# Nanobody variants against an Aha1-like domain

The target is an Activator of Hsp90 ATPase homologue 1/2-like C-terminal domain-containing protein from Actinomycetes.

Target sequence: MIRTGKLSVALPPKEAFRLFTPLGEREWVDHWEPHFPDPVEDDSAPGTVFQTTGHGGTTTWVVVDREPGRRVRYARIAQGTAGTVEVVLDEAEGGSEVTVTYELTALTEDARPELAGFAEHYPEFLREWHDAIARIT

Starting nanobody: QVQLQESGGGLVQAGGSLRLSCTTSGFTDVLEPMSWFRQAPGEEREFVGRIEIDSGTTRYADSVKGRFTISRDNAKNTFYLQMNSLKTEDTAVYYCAAFSFNMIERYWGQGTQVTVSS

In silico complex, binder last:
């Protein structure tokens, strides 16, 4: 499953980029508490590993690639899916145009319908990102 | 506050019936699908069944087909697992689960114990 969508952010790319880093997402993602097994000074440097814990388990994240102020790509391994999440920021009038790509594979048969539903509702998923960021910018 | 709460667990004789309930609250997004899982001591958590809210489609593990039925109360945020013709191998902690699209995460209840005696 692969889905790409766009949202607007009312900050230029260099300022907006922090919103898509592990520590920066604490500002707008509810209950987002990244845990770094090894202490870090640069939370989005390629090779960085962190974990977030939800109601049903732990999601493991690895920063795969980064262009500061422009792009960040994560590997995401969760309780039924694995794949990548990429955020690309481009300059736009009034701030940034942010392109978000999720590429996920179901690891279990019971995750297949969950992932299919996510893919079907991807526009609503990105609208929630937009609205959450807008409340703090 | 996001919550899934199971109820209705207990002790039942083999061949008997039991109905579990799962009540959802505090969710701001659409939850789909809703699922039941179970875990016996020393075993991995296993899929029991699910309902897709949009279509009403249900699916069950082979071990429970024809004995277990999932339903929803349209007037309430409550989902049910009707368990008939219970066997001792059905003894487990039963978990309700709901998938959130916004979090891309399956949420779990705390579980309710079902014990089937011979």
């Amino acid at each position: 499953m692969i889905r790409t969508g766009k949202l607007s952010v009312a900050l230029p790319p260099k300022e907006a980029f922090r919103l898509f880093t592990p520590l920066g997402e604490r500002e707008w993602v509810d209950h987002w508490e990244p845990h770094f097994p090894d202490p870090v000074e640069d939370d989005s440097a390629p090779g960085t590993v962190f974990q977030t814990t939800g109601h049903g388990g732990t999601t493991t994240w690895v920063v795969v690639d980064r262009e500061p102020g422009r792009r960040v790509r994560y590997a995401r391994i969760a309780q039924g899916t694995a794949g990548t999440v990429e955020v690309v920021l481009d300059e736009a009038e009034g701030g940034s145009e942010v392109t978000v790509t999720y590429e996920l594979t179901a690891l279990t048969e019971d995750a297949r319908p969950e992932l299919a539903g996510f893919a079907e509702h991807y526009p609503e998923f990105l609208r929630e990102w937009h609205d959450a960021i807008a409340r703090i910018t | 506050q996001v919550q899934l709460q199971e109820s209705g667990g207990g002790l039942v004789q083999a061949g008997g019936s039991l109905r579990l309930s799962c009540t959802t609250s505090g969710f701001t997004d659409v939850l789909e699908p809703m699922s039941w899982f179970r875990q016996a001591p020393g075993e991995e958590r296993e899929f029991v069944g699910r309902i897709e809210i949009d279509s009403g489609t249900t699916r069950y593990a082979d071990s429970v087909k024809g004995r277990f039925t999932i339903s929803r109360d349209n007037a309430k945020n409550t989902f049910y697992l009707q368990m008939n013709s219970l066997k001792t191998e059905d003894t487990a902690v039963y978990y309700c689960a709901a998938f959130s699209f916004n979090m891309i995460e399956r949420y779990w209840g705390q579980g309710t114990q079902v014990t089937v005696s011979s």

The target's site combines acidic helical residues (Asp110, Glu114, Glu128), aromatic rings (Phe118, Phe125), strand residues such as Arg76, and loops around His31 and His55. Numbering runs sequentially along each chain, without an antibody scheme. All structures and outcomes here are computed predictions, untested by experiment. Each trial modifies the best design so far, called the working design.

## CDR3 and CDR1 along the helices

Trial 1 puts asparagine in place of Phe99 and lysine in place of Arg106, both in CDR3. Phe99 rests against target Glu114, and Arg106 forms salt bridges with target Asp110 and Glu114. The predicted effect is a large reduction in binding relative to the start. No reliable pose emerges. Lysine keeps the charge, so the loss may reflect the missing guanidinium group, the missing ring, or both.

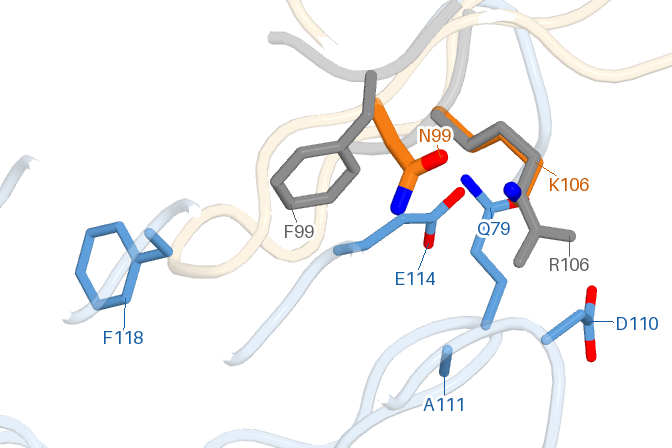
Binder Asn99 and Lys106 (orange) are overlaid on the earlier pose, with old side chains in gray and target residues, including Asp110 and Glu114, in blue. Here and below, any dashes link polar atoms that lie close in one sampled model; a bond that most other predictions lack is treated as absent in the text.

Trial 2 puts threonine in place of Pro33, a CDR1 residue touching target Glu114, and arginine in place of Asn102, which touches target Glu128. The modelled variant looks like a far worse binder than the working design. Its placement is uncertain, leaving the loss unexplained.

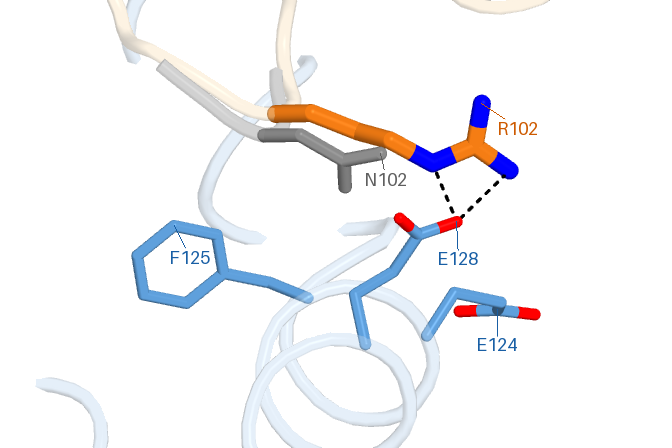
Arginine replaces binder Asn102 near target Glu124, Phe125 and Glu128.

Trial 3 addresses the same contacts, with valine in place of Pro33 and again arginine in place of Asn102. Placed in the working design, the pair shifts predicted binding sharply downward. Again no pose is dependable, so a nonpolar side chain of threonine's size offers no rescue.

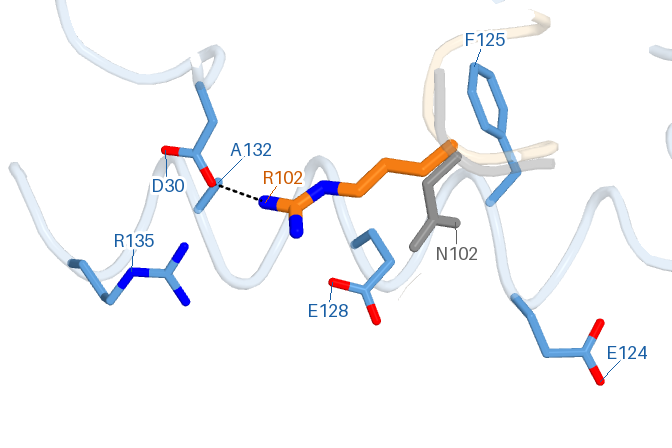
Arginine replaces binder Asn102, with target Asp30, Phe125 and Glu128 drawn.

## CDR3 around the aromatic patch

Trial 4 puts tyrosine in place of both Phe101 and Met103. Phe101 lies against target Gly117, Phe118 and His121, while Met103 only grazes target Asp30 and Arg76. The predicted effect is to improve binding, and both mutations carry forward. Binder Tyr101 keeps the old ring's contacts, and the Tyr103 backbone hydrogen-bonds to target Arg76. The loop may sit better, though neither mutation is tested alone.

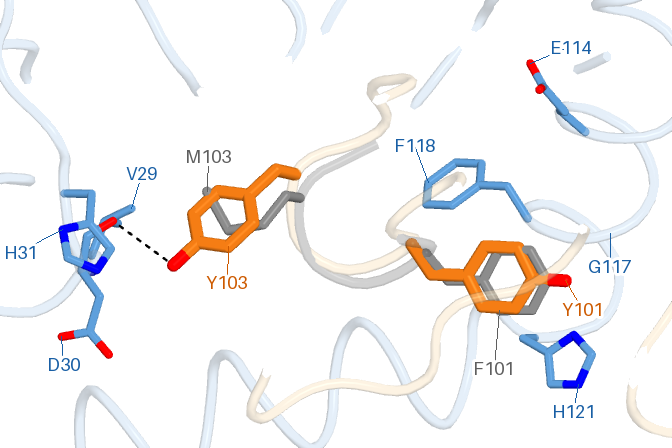
Tyrosines replace binder Phe101 and Met103 near target Asp30, Phe118 and His121.

Trial 5 puts tyrosine in place of Phe99, against target Glu114, and alanine in place of Tyr101, against target Gly117, Phe118 and His121. In prediction, this looks like a much weaker binder than the working design. It has no settled pose. Alanine plausibly leaves the helix uncovered, but the added hydroxyl at position 99 may also matter.

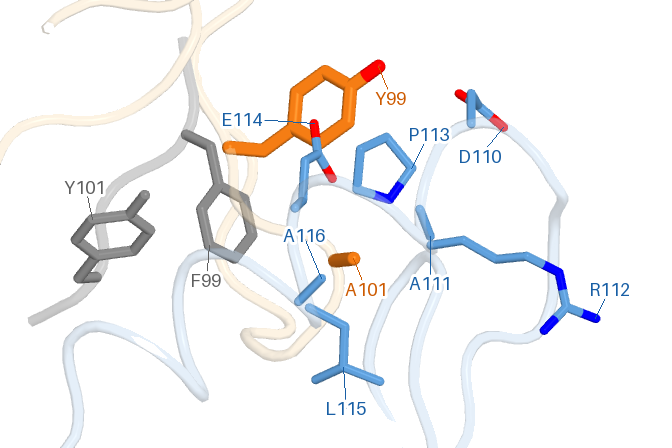
Binder Tyr99 and Ala101 are overlaid on the earlier pose near target Pro113 and Glu114.

Trial 6 again puts tyrosine in place of Phe99, now with serine in place of Val30, a CDR1 residue without lasting target contact. Together they shift computed binding very unfavorably. The nanobody cannot be placed with confidence. Suspicion falls on the tyrosine, although binder Val30 could help shape its own loop.

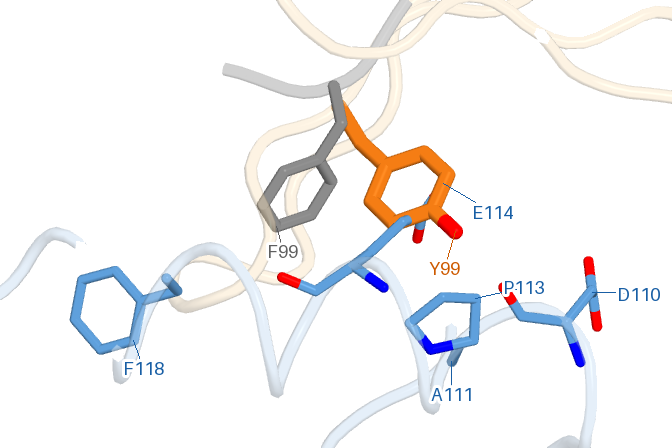
Tyrosine replaces binder Phe99, overlaid on the earlier pose near target Glu114 and Phe118.

## The acidic residues and neighboring loops

Trial 7 puts isoleucine in place of Arg106, the partner of target Asp110 and Glu114, and asparagine in place of Tyr107, which leans on target His55. The expected effect is to reduce binding greatly. No clear pose remains, perhaps because charge pairing and ring packing disappear together.

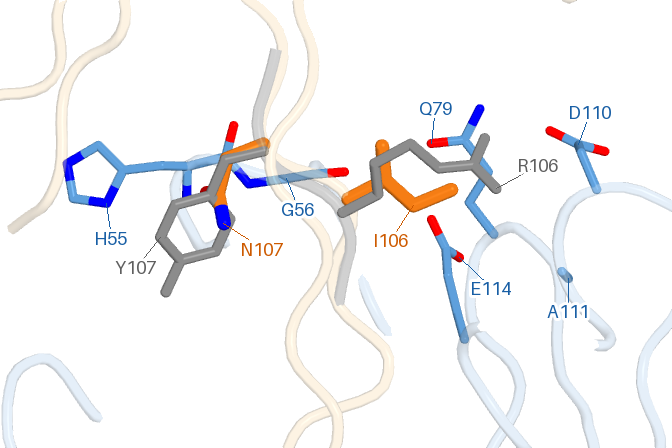
Binder Ile106 and Asn107 are overlaid on the earlier pose near target His55, Asp110 and Glu114.

Trial 8 puts leucine in place of both Pro33, beside target Glu114, and Tyr103, whose backbone bonds to target Arg76. The variant is predicted to bind far worse than the working design. Its pose is unresolved. Leucine could make the same backbone bond, so side-chain fit at either position is a likelier cause.

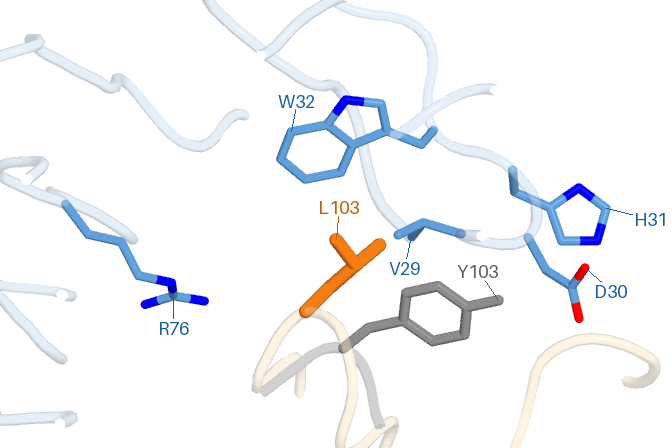
Leucine replaces binder Tyr103 near target Asp30, His31 and Arg76.

Trial 9 puts serine in place of Asn102, now just brushing target Phe125 and Glu128, and asparagine in place of Arg106, paired with target Asp110 and Glu114. In the working design, these mutations shift predicted binding steeply for the worse. No trustworthy pose results, and the lost positive charge seems the more probable reason.

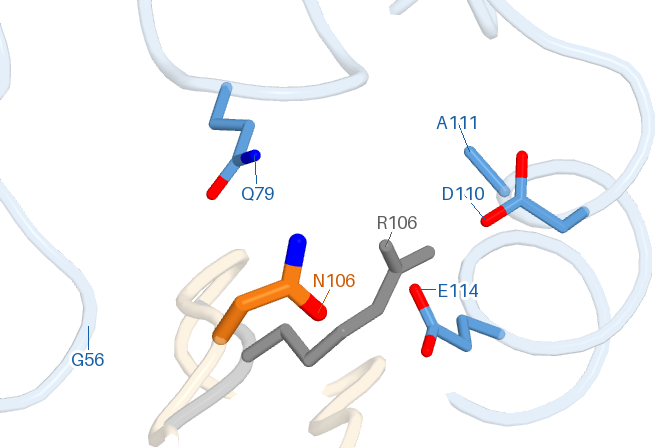
Asparagine replaces binder Arg106, overlaid on the earlier pose near target Asp110 and Glu114.

Trial 10 puts isoleucine in place of Pro33, against target Glu114, and arginine in place of Asn102, at the edge of target Phe125 and Glu128. The computed effect is better binding, and both mutations join the working design. Binder Ile33 retains proline's contact, while Arg102 forms a salt bridge with target Glu128. Elsewhere, binder Phe27 meets target His31, binder Ile104 reaches target Leu104, and binder Arg106 hydrogen-bonds to the backbone of target Asp110.

A long, positive side chain suits the glutamate, yet the same arginine appears in the poorer variants of trials 2 and 3. Any benefit presumably depends on Ile33, the tyrosines from trial 4, or both.

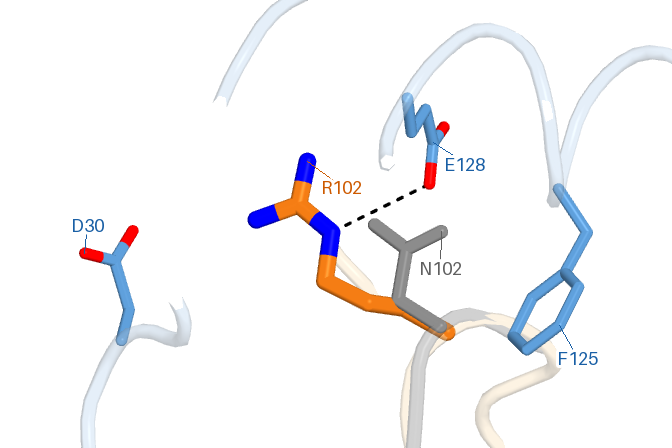
Arginine replaces binder Asn102 near target Asp30, Phe125 and Glu128.

## CDR3 against the strands

Trial 11 puts proline in place of Tyr103 and valine in place of Ile104. Both old residues bond through their backbones to target Arg76. Tyr103 also bonds to the backbone of target Asp30, and Ile104 nestles among target Arg76, Tyr102, Leu104 and Phe118. The modelled variant looks like a much poorer binder and lacks a convincing pose. Proline may distort the backbone, while valine may underfill the hydrophobic patch.

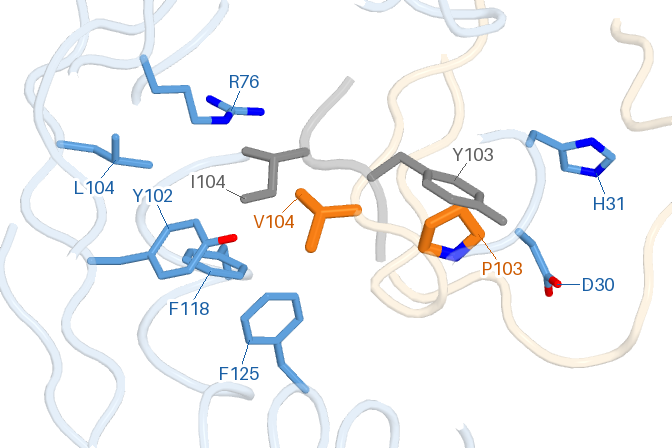
Proline and valine replace binder Tyr103 and Ile104 near target Arg76, Tyr102 and Phe118.

## Between the His55 loop and the Glu114 helix of the target

Trial 12 puts tyrosine in place of Phe99, against target Glu114, and leucine in place of Tyr107, against target His55 and Gly56. The pair shifts predicted binding far below that of the working design. Binder Tyr99 adds a hydrogen bond to the backbone of target Glu114, while Leu107 keeps only target His55. Despite other gains, binder Phe27, Tyr101 and Tyr103 lose target His31, Gly117 and Asp30, respectively, suggesting less favorable seating.

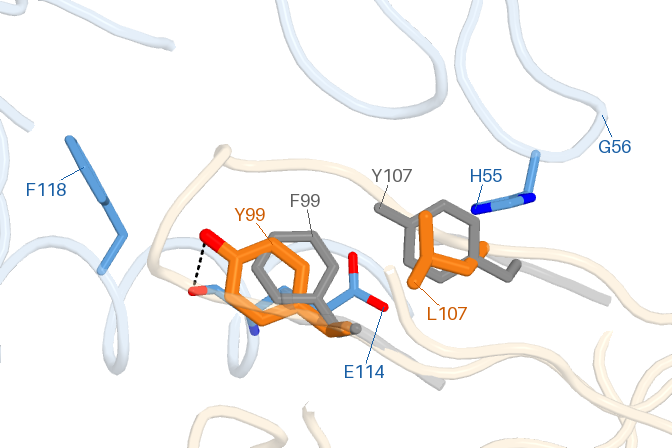
Tyrosine and leucine replace binder Phe99 and Tyr107 near target His55, Gly56 and Glu114.

Trial 13 puts arginine in place of Phe99, beside target Glu114, and tryptophan in place of Arg106, which bridges target Asp110 and Glu114. The predicted effect is a large drop in binding. The pose changes: binder Arg99 pairs with target Glu128 and touches target His55 and Phe125, while the Trp106 backbone bonds to target Glu114. Ring and charge apparently cannot trade places.

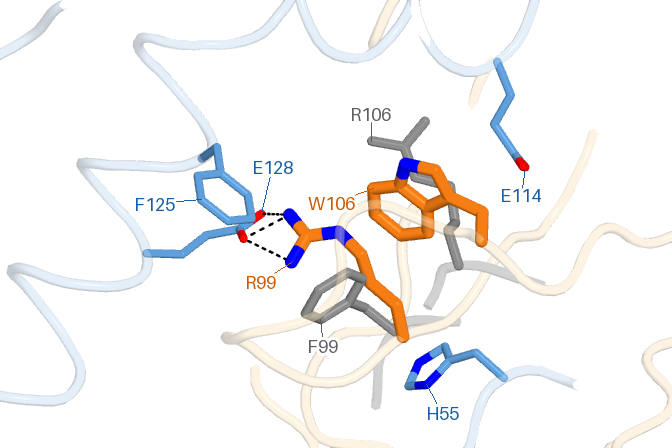
Binder Arg99 and Trp106 appear with target His55, Glu114 and Glu128, with the earlier binder overlaid on the variant's pose.

Trial 14 puts tyrosine in place of both Glu105, which bonds to the backbone of target Gly54, and Arg106, the partner of target Asp110 and Glu114. This looks like a far weaker binder in the prediction. No pose is secure. Tyrosine cannot replace the salt bridges, which may explain the loss, though position 105 could contribute.

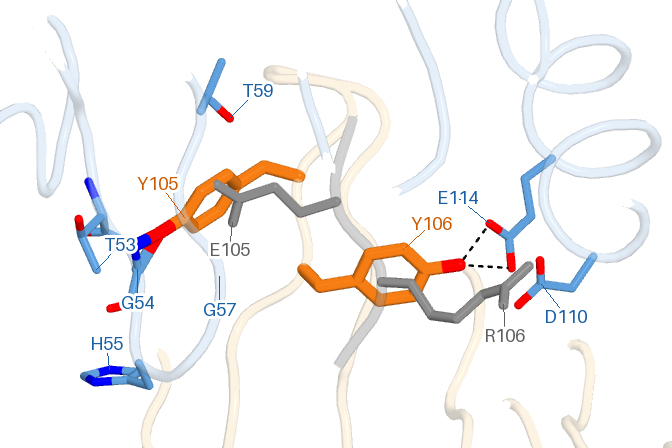
Tyrosines replace binder Glu105 and Arg106 near target Gly54, Asp110 and Glu114.

Trial 15 puts isoleucine in place of Phe27, against target His31, and asparagine in place of Tyr107, against target His55 and Gly56. Placed in the working design, they lower expected binding greatly. Binder Ile27 makes no lasting contact, and Asn107 keeps only target His55. New contacts form elsewhere, but CDR3 loses target Leu104 and its bonds to the backbones of target Asp30 and Asp110. One or both rings may brace the interface.

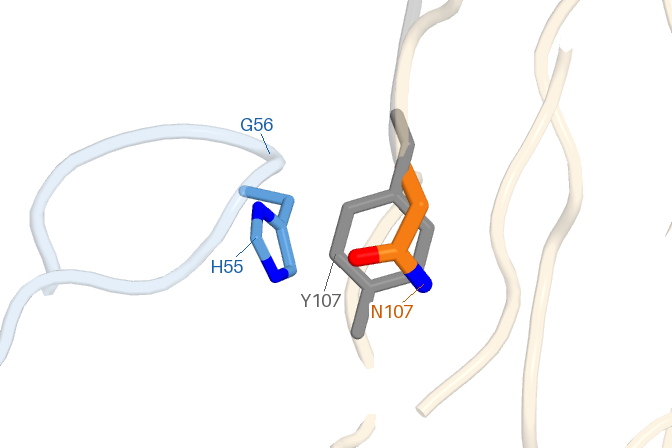
Asparagine replaces binder Tyr107 near target His55 and Gly56.

## The whole interface

The best design comes from trial 10 and differs from the start by Ile33, Tyr101, Arg102 and Tyr103. Its predicted binding is far better than the start's, with moderate confidence in the interface.

Final sequence: QVQLQESGGGLVQAGGSLRLSCTTSGFTDVLEIMSWFRQAPGEEREFVGRIEIDSGTTRYADSVKGRFTISRDNAKNTFYLQMNSLKTEDTAVYYCAAFSYRYIERYWGQGTQVTVSS

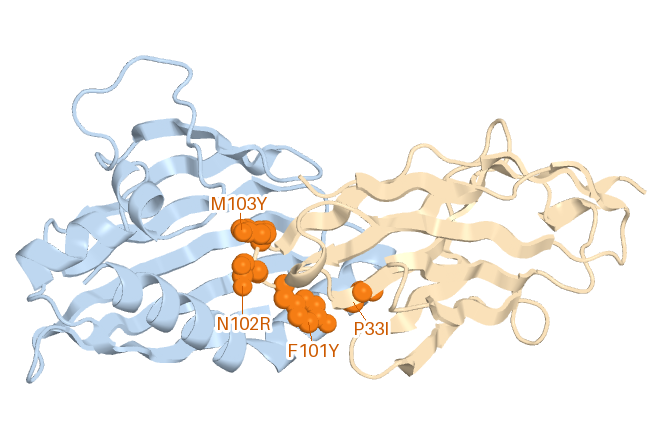
The final complex shows the target in pale blue, the binder in pale orange and the mutated side chains as orange spheres.

The predictions favor an interface carried by the binder's CDR3. Arginine at 106 suits target Asp110 and Glu114, and arginine at 102 suits target Glu128 when accompanied by binder Ile33, Tyr101 and Tyr103. The preferred packing places binder Phe99 and Tyr101 along the helical surface, Ile104 in the hydrophobic patch, and Phe27 and Tyr107 against the target's loop histidines, with the backbone at 103 and 104 bonded to target Arg76.

They disfavor removing the charge at binder position 106, replacing Phe99 even with tyrosine, shrinking the contacting rings, or combining proline at 103 with valine at 104. Because every trial pairs mutations, each single-position preference remains an inference.